Designing a nanobody against an Evansella acylphosphatase

The nanobody covers a patch of this acylphosphatase where a helix lies alongside a β-sheet. The helix presents arginines and nonpolar side chains, and a neighbouring strand offers exposed backbone for hydrogen bonding. All structures and binding outcomes here come from computer prediction, and none has been measured in the laboratory.

Target sequence: MVRYKGVVEGRVQGVGFRYFTKQLALEAELTGWVKNTPEGTVEFEVQGNRSAVRSFMRKIQQAKYPAKVTNLSLKNIHPLNNETKFKIIYT

Starting nanobody: QVQLVESGGGSVQPGESLRLSCQASGRIFDNSTMAWYRQAPGKQRELVARIYEGGMTLYGDSAWGRFTISRDNTRNTVYLQMTSLNVEDTAVYYCNGSKDDFFSEGGGPDYWGRGTQVTVSS

Residues are numbered sequentially along each chain, without an antibody numbering scheme. At the start, the binder's CDR2 loop pairs with the target strand at Leu72 and Leu74, its framework residue Trp64 lies across the sheet, and its CDR3 loop meets the helix. Each candidate adds mutations to the incumbent, the best design so far, and is compared with it.

What happens with Y59T and F103R? The binder's Tyr59 makes a backbone hydrogen bond with target Leu74, while its Phe103 rests on target Arg54, Met57 and Arg58. Predicted affinity is much lower. Thr59 keeps the backbone bond, but Arg103 puts a positive charge beside target Arg58. Repulsion is a plausible cost, although losing the tyrosine ring may matter too.

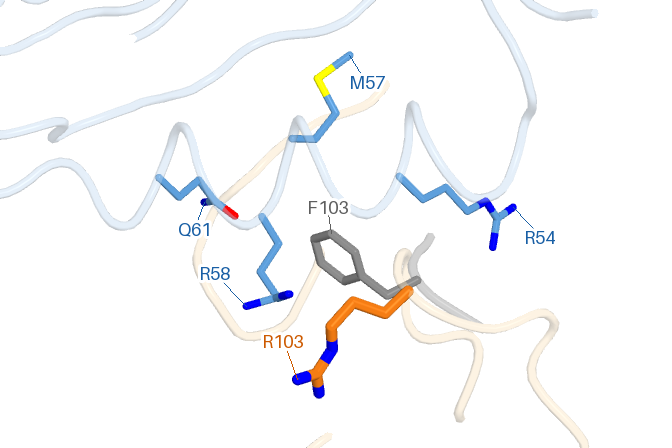
F103R near target Arg54, Met57 and Arg58, with the old side chain gray, the new one orange and target residues blue. These views use one predicted model apiece and draw its polar contacts as dashes; the description keeps to bonds found in a majority of the models.

How does the binder respond to F102I with F103Y? Its Phe102 touches target Tyr4, Arg54, Met57 and Leu74, and Phe103 lies along the helix. Computed binding drops sharply. Ile102 reaches only target Tyr4, while Tyr103 sits against target Val53 and hydrogen-bonds to the backbone of Arg54. The pair probably fills the space between helix and sheet less well.

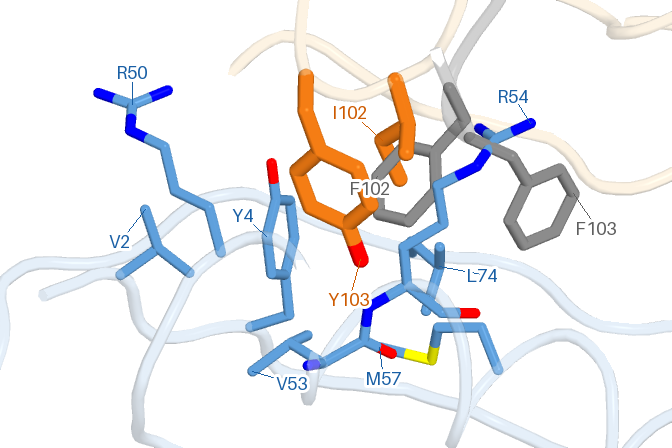
F102I and F103Y near target Tyr4, Val53 and Arg54, with the old binder overlaid on the new pose.

What do L58A and Y59H do together? The binder's Leu58 nestles against target Tyr4, Leu74 and Lys75, next to the backbone bond made by Tyr59. The modelled interface deteriorates greatly. His59 retains that bond, but Ala58 only grazes target Leu74. Lost nonpolar contact could contribute, though the two effects cannot be separated.

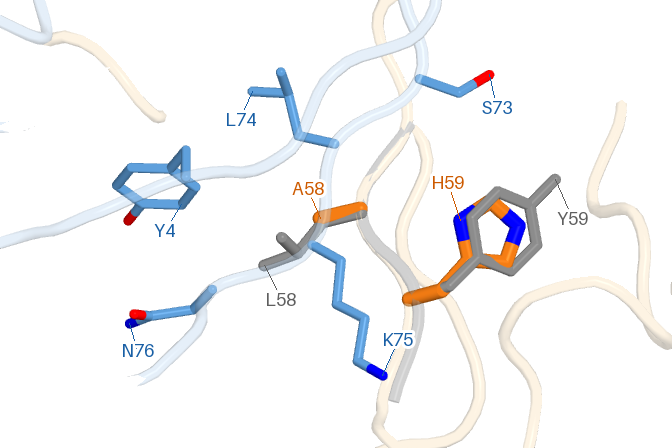
L58A and Y59H beside target Tyr4, Leu74 and Lys75.

What follows from M56I and D100Q? The binder's Met56 lies on target Leu72 and Leu74, whereas its Asp100 has no lasting contact. This candidate is predicted to bind more tightly and becomes the incumbent. Ile56 keeps both leucines and adds target Gln61. Binder Gly54 and Thr57 gain hydrogen bonds to target Gln61 and Leu72 respectively, while Phe102 leaves target Tyr4. A branched, less flexible side chain may seat CDR2 better, but Gln100, which also stays clear of the target, could help indirectly.

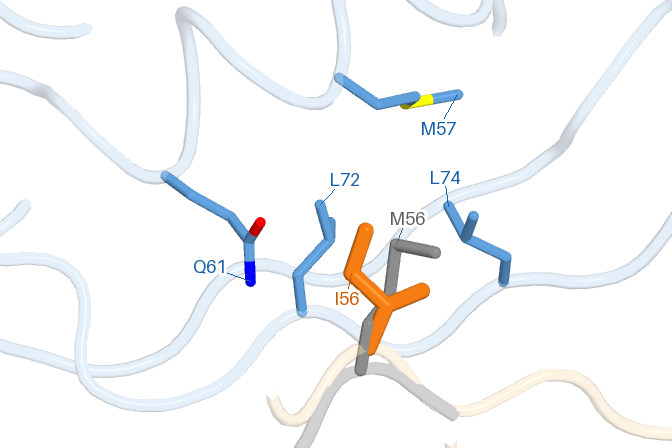
M56I among target Gln61, Leu72 and Leu74.

How do F102T and F103D fare? In the incumbent, Phe102 contacts target Arg54, Met57 and Leu74, and Phe103 contacts target Arg54 and Arg58. Computed binding goes down. Thr102 merely brushes target Arg54, with which Asp103 forms a salt bridge. The charge pair apparently cannot replace the surface the two rings covered.

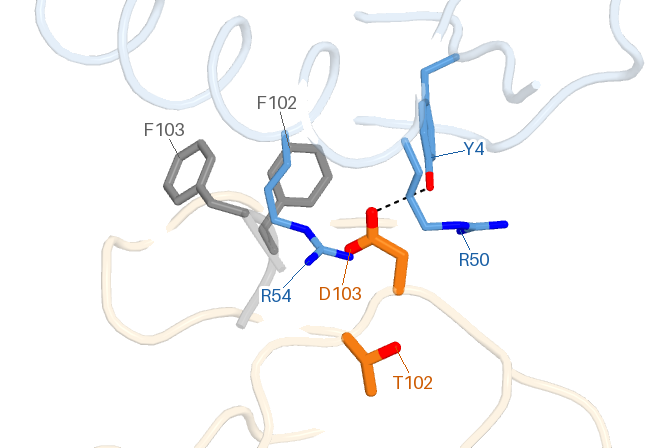
F102T and F103D near target Tyr4, Arg50 and Arg54, with the old binder overlaid on the new pose.

What about F102L alone? Besides spanning helix and strand, the binder's Phe102 hydrogen-bonds through its backbone to target Arg54. Predicted affinity is essentially unchanged, so the incumbent stays. Leu102 touches only Arg54, while binder Ile56 picks up target Met57. That may compensate, and the ring itself appears dispensable.

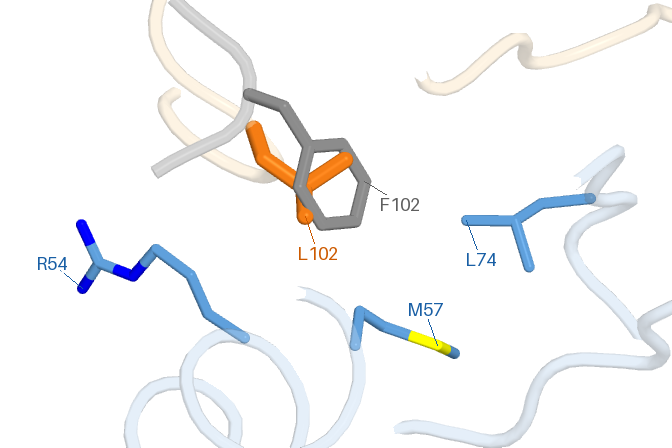
F102L beside target Arg54, Met57 and Leu74.

Where do F103E and E105A lead? The binder's Phe103 leans on target Arg54 and Arg58, and its Glu105 forms a salt bridge with target Arg50. Computed binding holds about level, and neither mutation is kept. Glu103 still lies against Arg54 and pairs with Arg58, while Ala105 loses touch with the target. One salt bridge may simply stand in for the other.

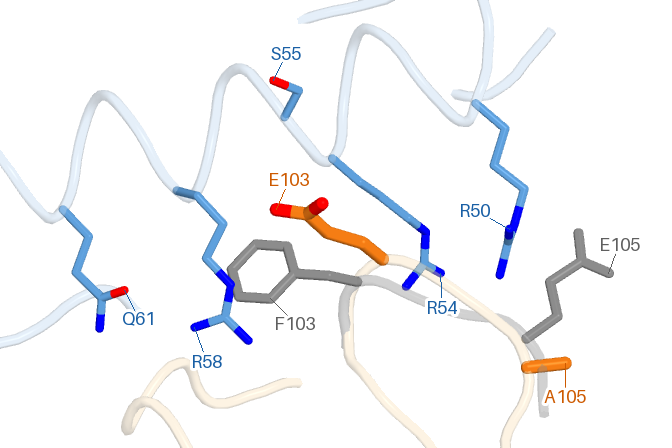
F103E and E105A with target Arg50, Arg54 and Arg58.

What is the effect of T57V? The binder's Thr57 pairs backbone to backbone with target Leu72 and Leu74, and its side chain hydrogen-bonds to target Ser73 and the Leu72 backbone. The modelled interface is about as good as before, leaving the incumbent in place. Valine, similar in shape but without a hydroxyl, keeps only the backbone pairing, which suggests the hydroxyl adds little.

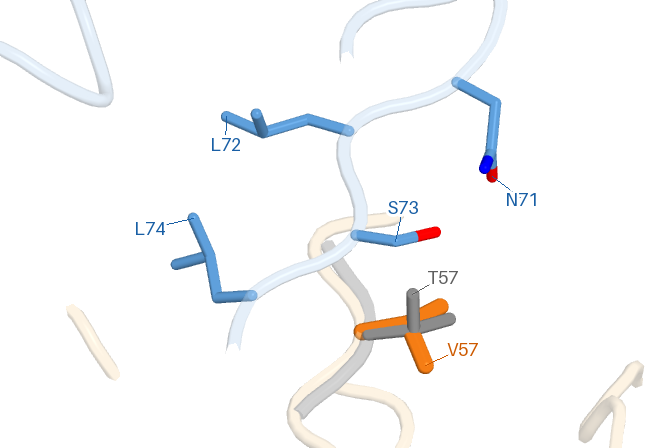
T57V along target Leu72, Ser73 and Leu74.

What comes of I56Q with Y59H? The binder's Ile56 touches target Gln61, Leu72 and Leu74, and its Tyr59 now rests on target Ser73 as well as bonding to Leu74. The candidate is predicted to bind far more weakly. Gln56 hydrogen-bonds to Gln61 but lets go of Leu74, His59 comes off Ser73, and the hydrogen bonds gained earlier by binder Gly54 and Thr57 disappear. A polar amide may suit the leucine patch poorly, though either mutation could be responsible.

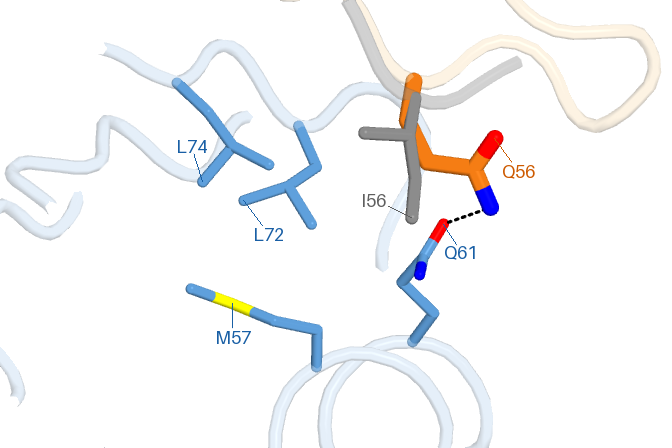
I56Q near target Gln61, Leu72 and Leu74.

How do T57Y and Y59R affect the pairing? The binder's Thr57 and Tyr59 both bond to the target strand's backbone and contact its Ser73. Predicted affinity falls a long way. The backbone pairing survives and Tyr57 adds a hydrogen bond to target Asn71, but Arg59 no longer rests on Ser73. Binder Ile56, Leu58 and Phe103 also lose contact with target Leu74, Lys75 and Arg54 respectively. Backbone bonds seem insufficient when the surrounding packing loosens.

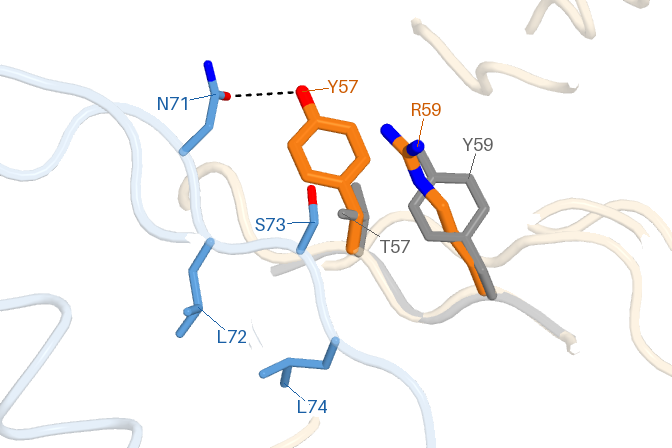
T57Y and Y59R along target Asn71, Ser73 and Leu74.

What results from L58D and F103L? The binder's Leu58 contacts target Tyr4, Leu74 and Lys75, and its Phe103 contacts target Arg54 and Arg58. Computed binding hardly moves, and the incumbent remains. Asp58 retains only Leu74, whereas Leu103 settles against target Tyr4, Val53 and Arg54. A loss at one position may be masking a gain at the other.

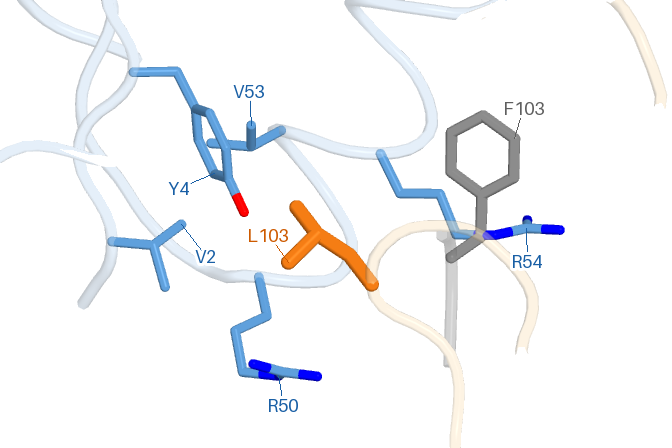
F103L near target Tyr4, Val53 and Arg54, with the old binder overlaid on the new pose.

What happens when Y59R accompanies F102W? The binder's Tyr59 lies on target Ser73, and its Phe102 on target Arg54, Met57 and Leu74. The modelled interface deteriorates badly. Arg59 hydrogen-bonds to Ser73, and Trp102 extends to target Tyr4 and Val53, so the contacts offer no clear explanation. Every candidate that replaces Tyr59 has suffered a large predicted loss, which casts suspicion on that change, although it always has a partner.

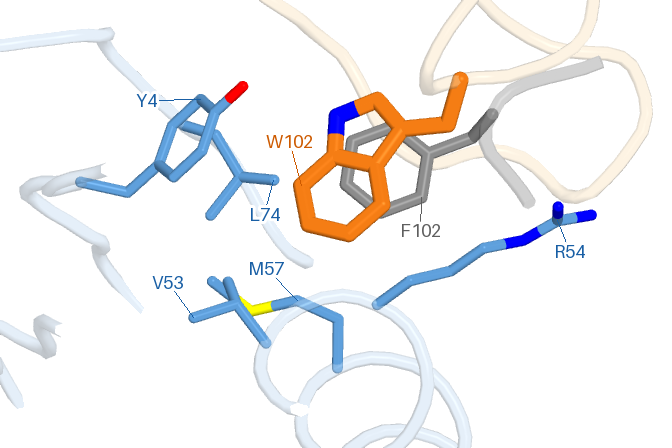
F102W among target Tyr4, Val53, Arg54, Met57 and Leu74.

What does I56F do by itself? The binder's Ile56 sits among target Gln61, Leu72 and Leu74. Predicted affinity is far lower. Phe56 touches the same residues, but binder Leu58 loses target Lys75, and Phe103 shifts from target Arg58 toward Tyr4 and Val53. The ring may be too bulky here, disturbing the fit elsewhere.

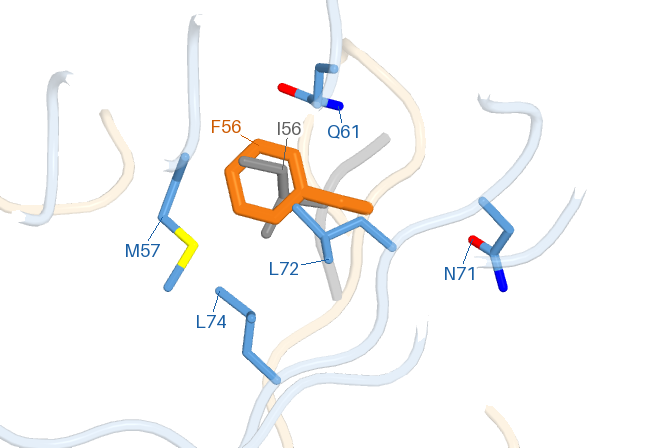
I56F against target Gln61, Leu72 and Leu74.

How does F102E play out? The binder's Phe102 covers target Met57 and Leu74 as well as Arg54. The candidate is predicted to bind more weakly. Glu102 gives up these contacts for a salt bridge with target Arg58, and binder Phe103 moves toward target Tyr4 and Leu74. Since leucine is tolerated at 102, the likely problem is placing a charge in a largely nonpolar spot.

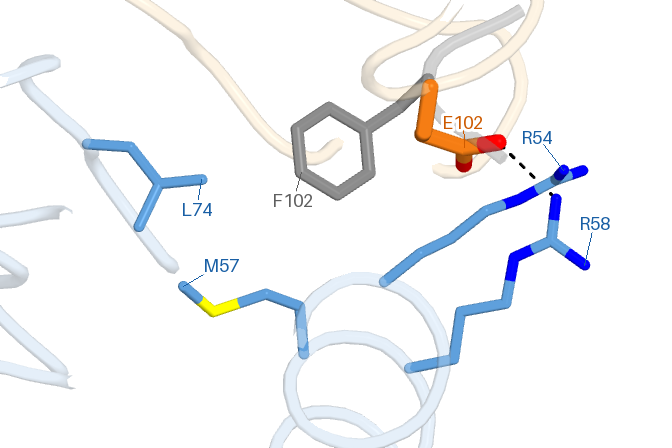
F102E near target Arg54, Met57, Arg58 and Leu74.

What does F103L do without a partner? The binder's Phe103 rests on target Arg54 and Arg58. Computed binding goes up, making this the new incumbent. Leu103 tucks against target Tyr4, Val53 and Arg54. Binder Phe102 regains target Tyr4, and binder Asp101 and Ile56 both reach target Arg58. Leucine probably fits the nonpolar hollow between helix and sheet better. The result also implies that L58D cancelled this benefit earlier.

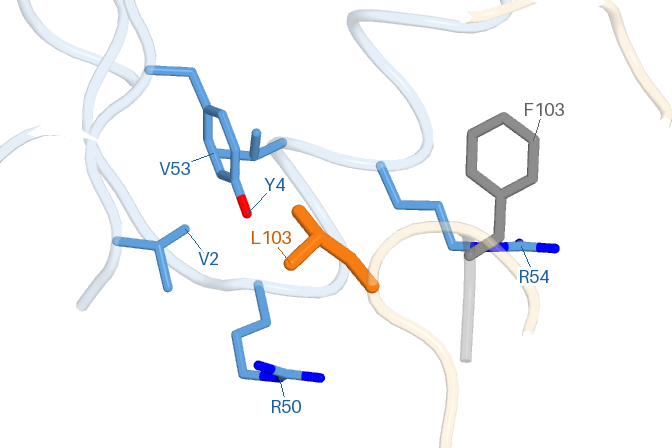
F103L beside target Tyr4, Val53 and Arg54, with the old binder overlaid on the new pose.

What do T57K and D101G bring? The binder's Thr57 hydrogen-bonds to the target strand, including Ser73, while its Asp101 forms salt bridges with target Arg54 and Arg58. The modelled interface improves, and both mutations are kept. Lys57 preserves the backbone pairing and reaches target Asn71, resting on it and hydrogen-bonding to it. Gly101 makes no stable contact. The lysine's reach or the glycine's flexibility could explain the gain, and neither is tested alone.

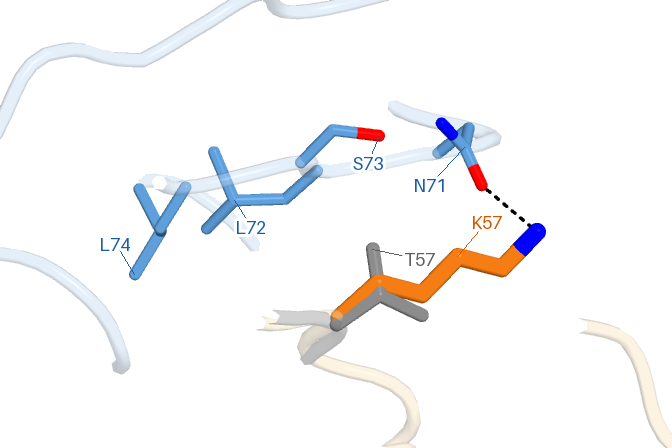
T57K along target Asn71, Leu72, Ser73 and Leu74.

This last candidate is the best overall, carrying M56I, T57K, D100Q, D101G and F103L. Its modelled interface is confident, and it is predicted to bind far more tightly than the starting nanobody.

Final nanobody: QVQLVESGGGSVQPGESLRLSCQASGRIFDNSTMAWYRQAPGKQRELVARIYEGGIKLYGDSAWGRFTISRDNTRNTVYLQMTSLNVEDTAVYYCNGSKQGFLSEGGGPDYWGRGTQVTVSS

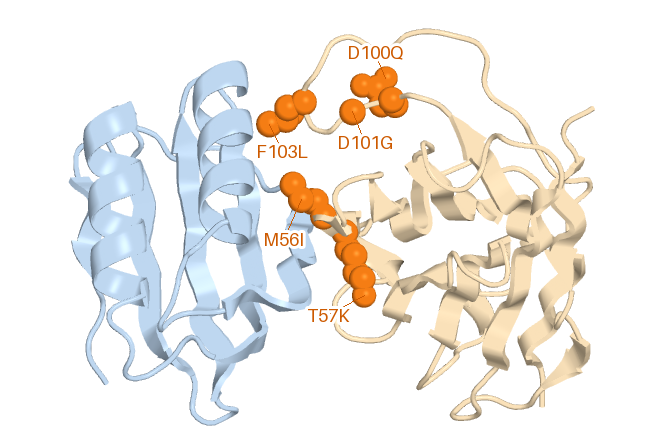
The whole final complex, with the target pale blue, the binder pale orange and the side chains that differ from the start as orange spheres.

Against this target, the predictions favor backbone pairing with its Leu72 and Leu74, surrounded by well-fitted nonpolar side chains. In CDR2, that means isoleucine at 56, leucine at 58 and, on less direct evidence, tyrosine at 59. Binder position 57 accepts threonine or valine, and lysine there reaches target Asn71 in the best design. The binder's Trp64 covers the sheet but is never varied. In CDR3, the predictions favor phenylalanine or leucine at 102 and leucine at 103, against target Tyr4, Val53 and Arg54.

They argue against a bulky ring at binder position 56 and an acid at 58 or 102. More tentatively, they disfavor replacing Tyr59, putting a polar residue at 56 or placing a positive charge at 103. Salt bridges to the target's arginines bring no clear predicted gain and appear a poor trade for close nonpolar packing.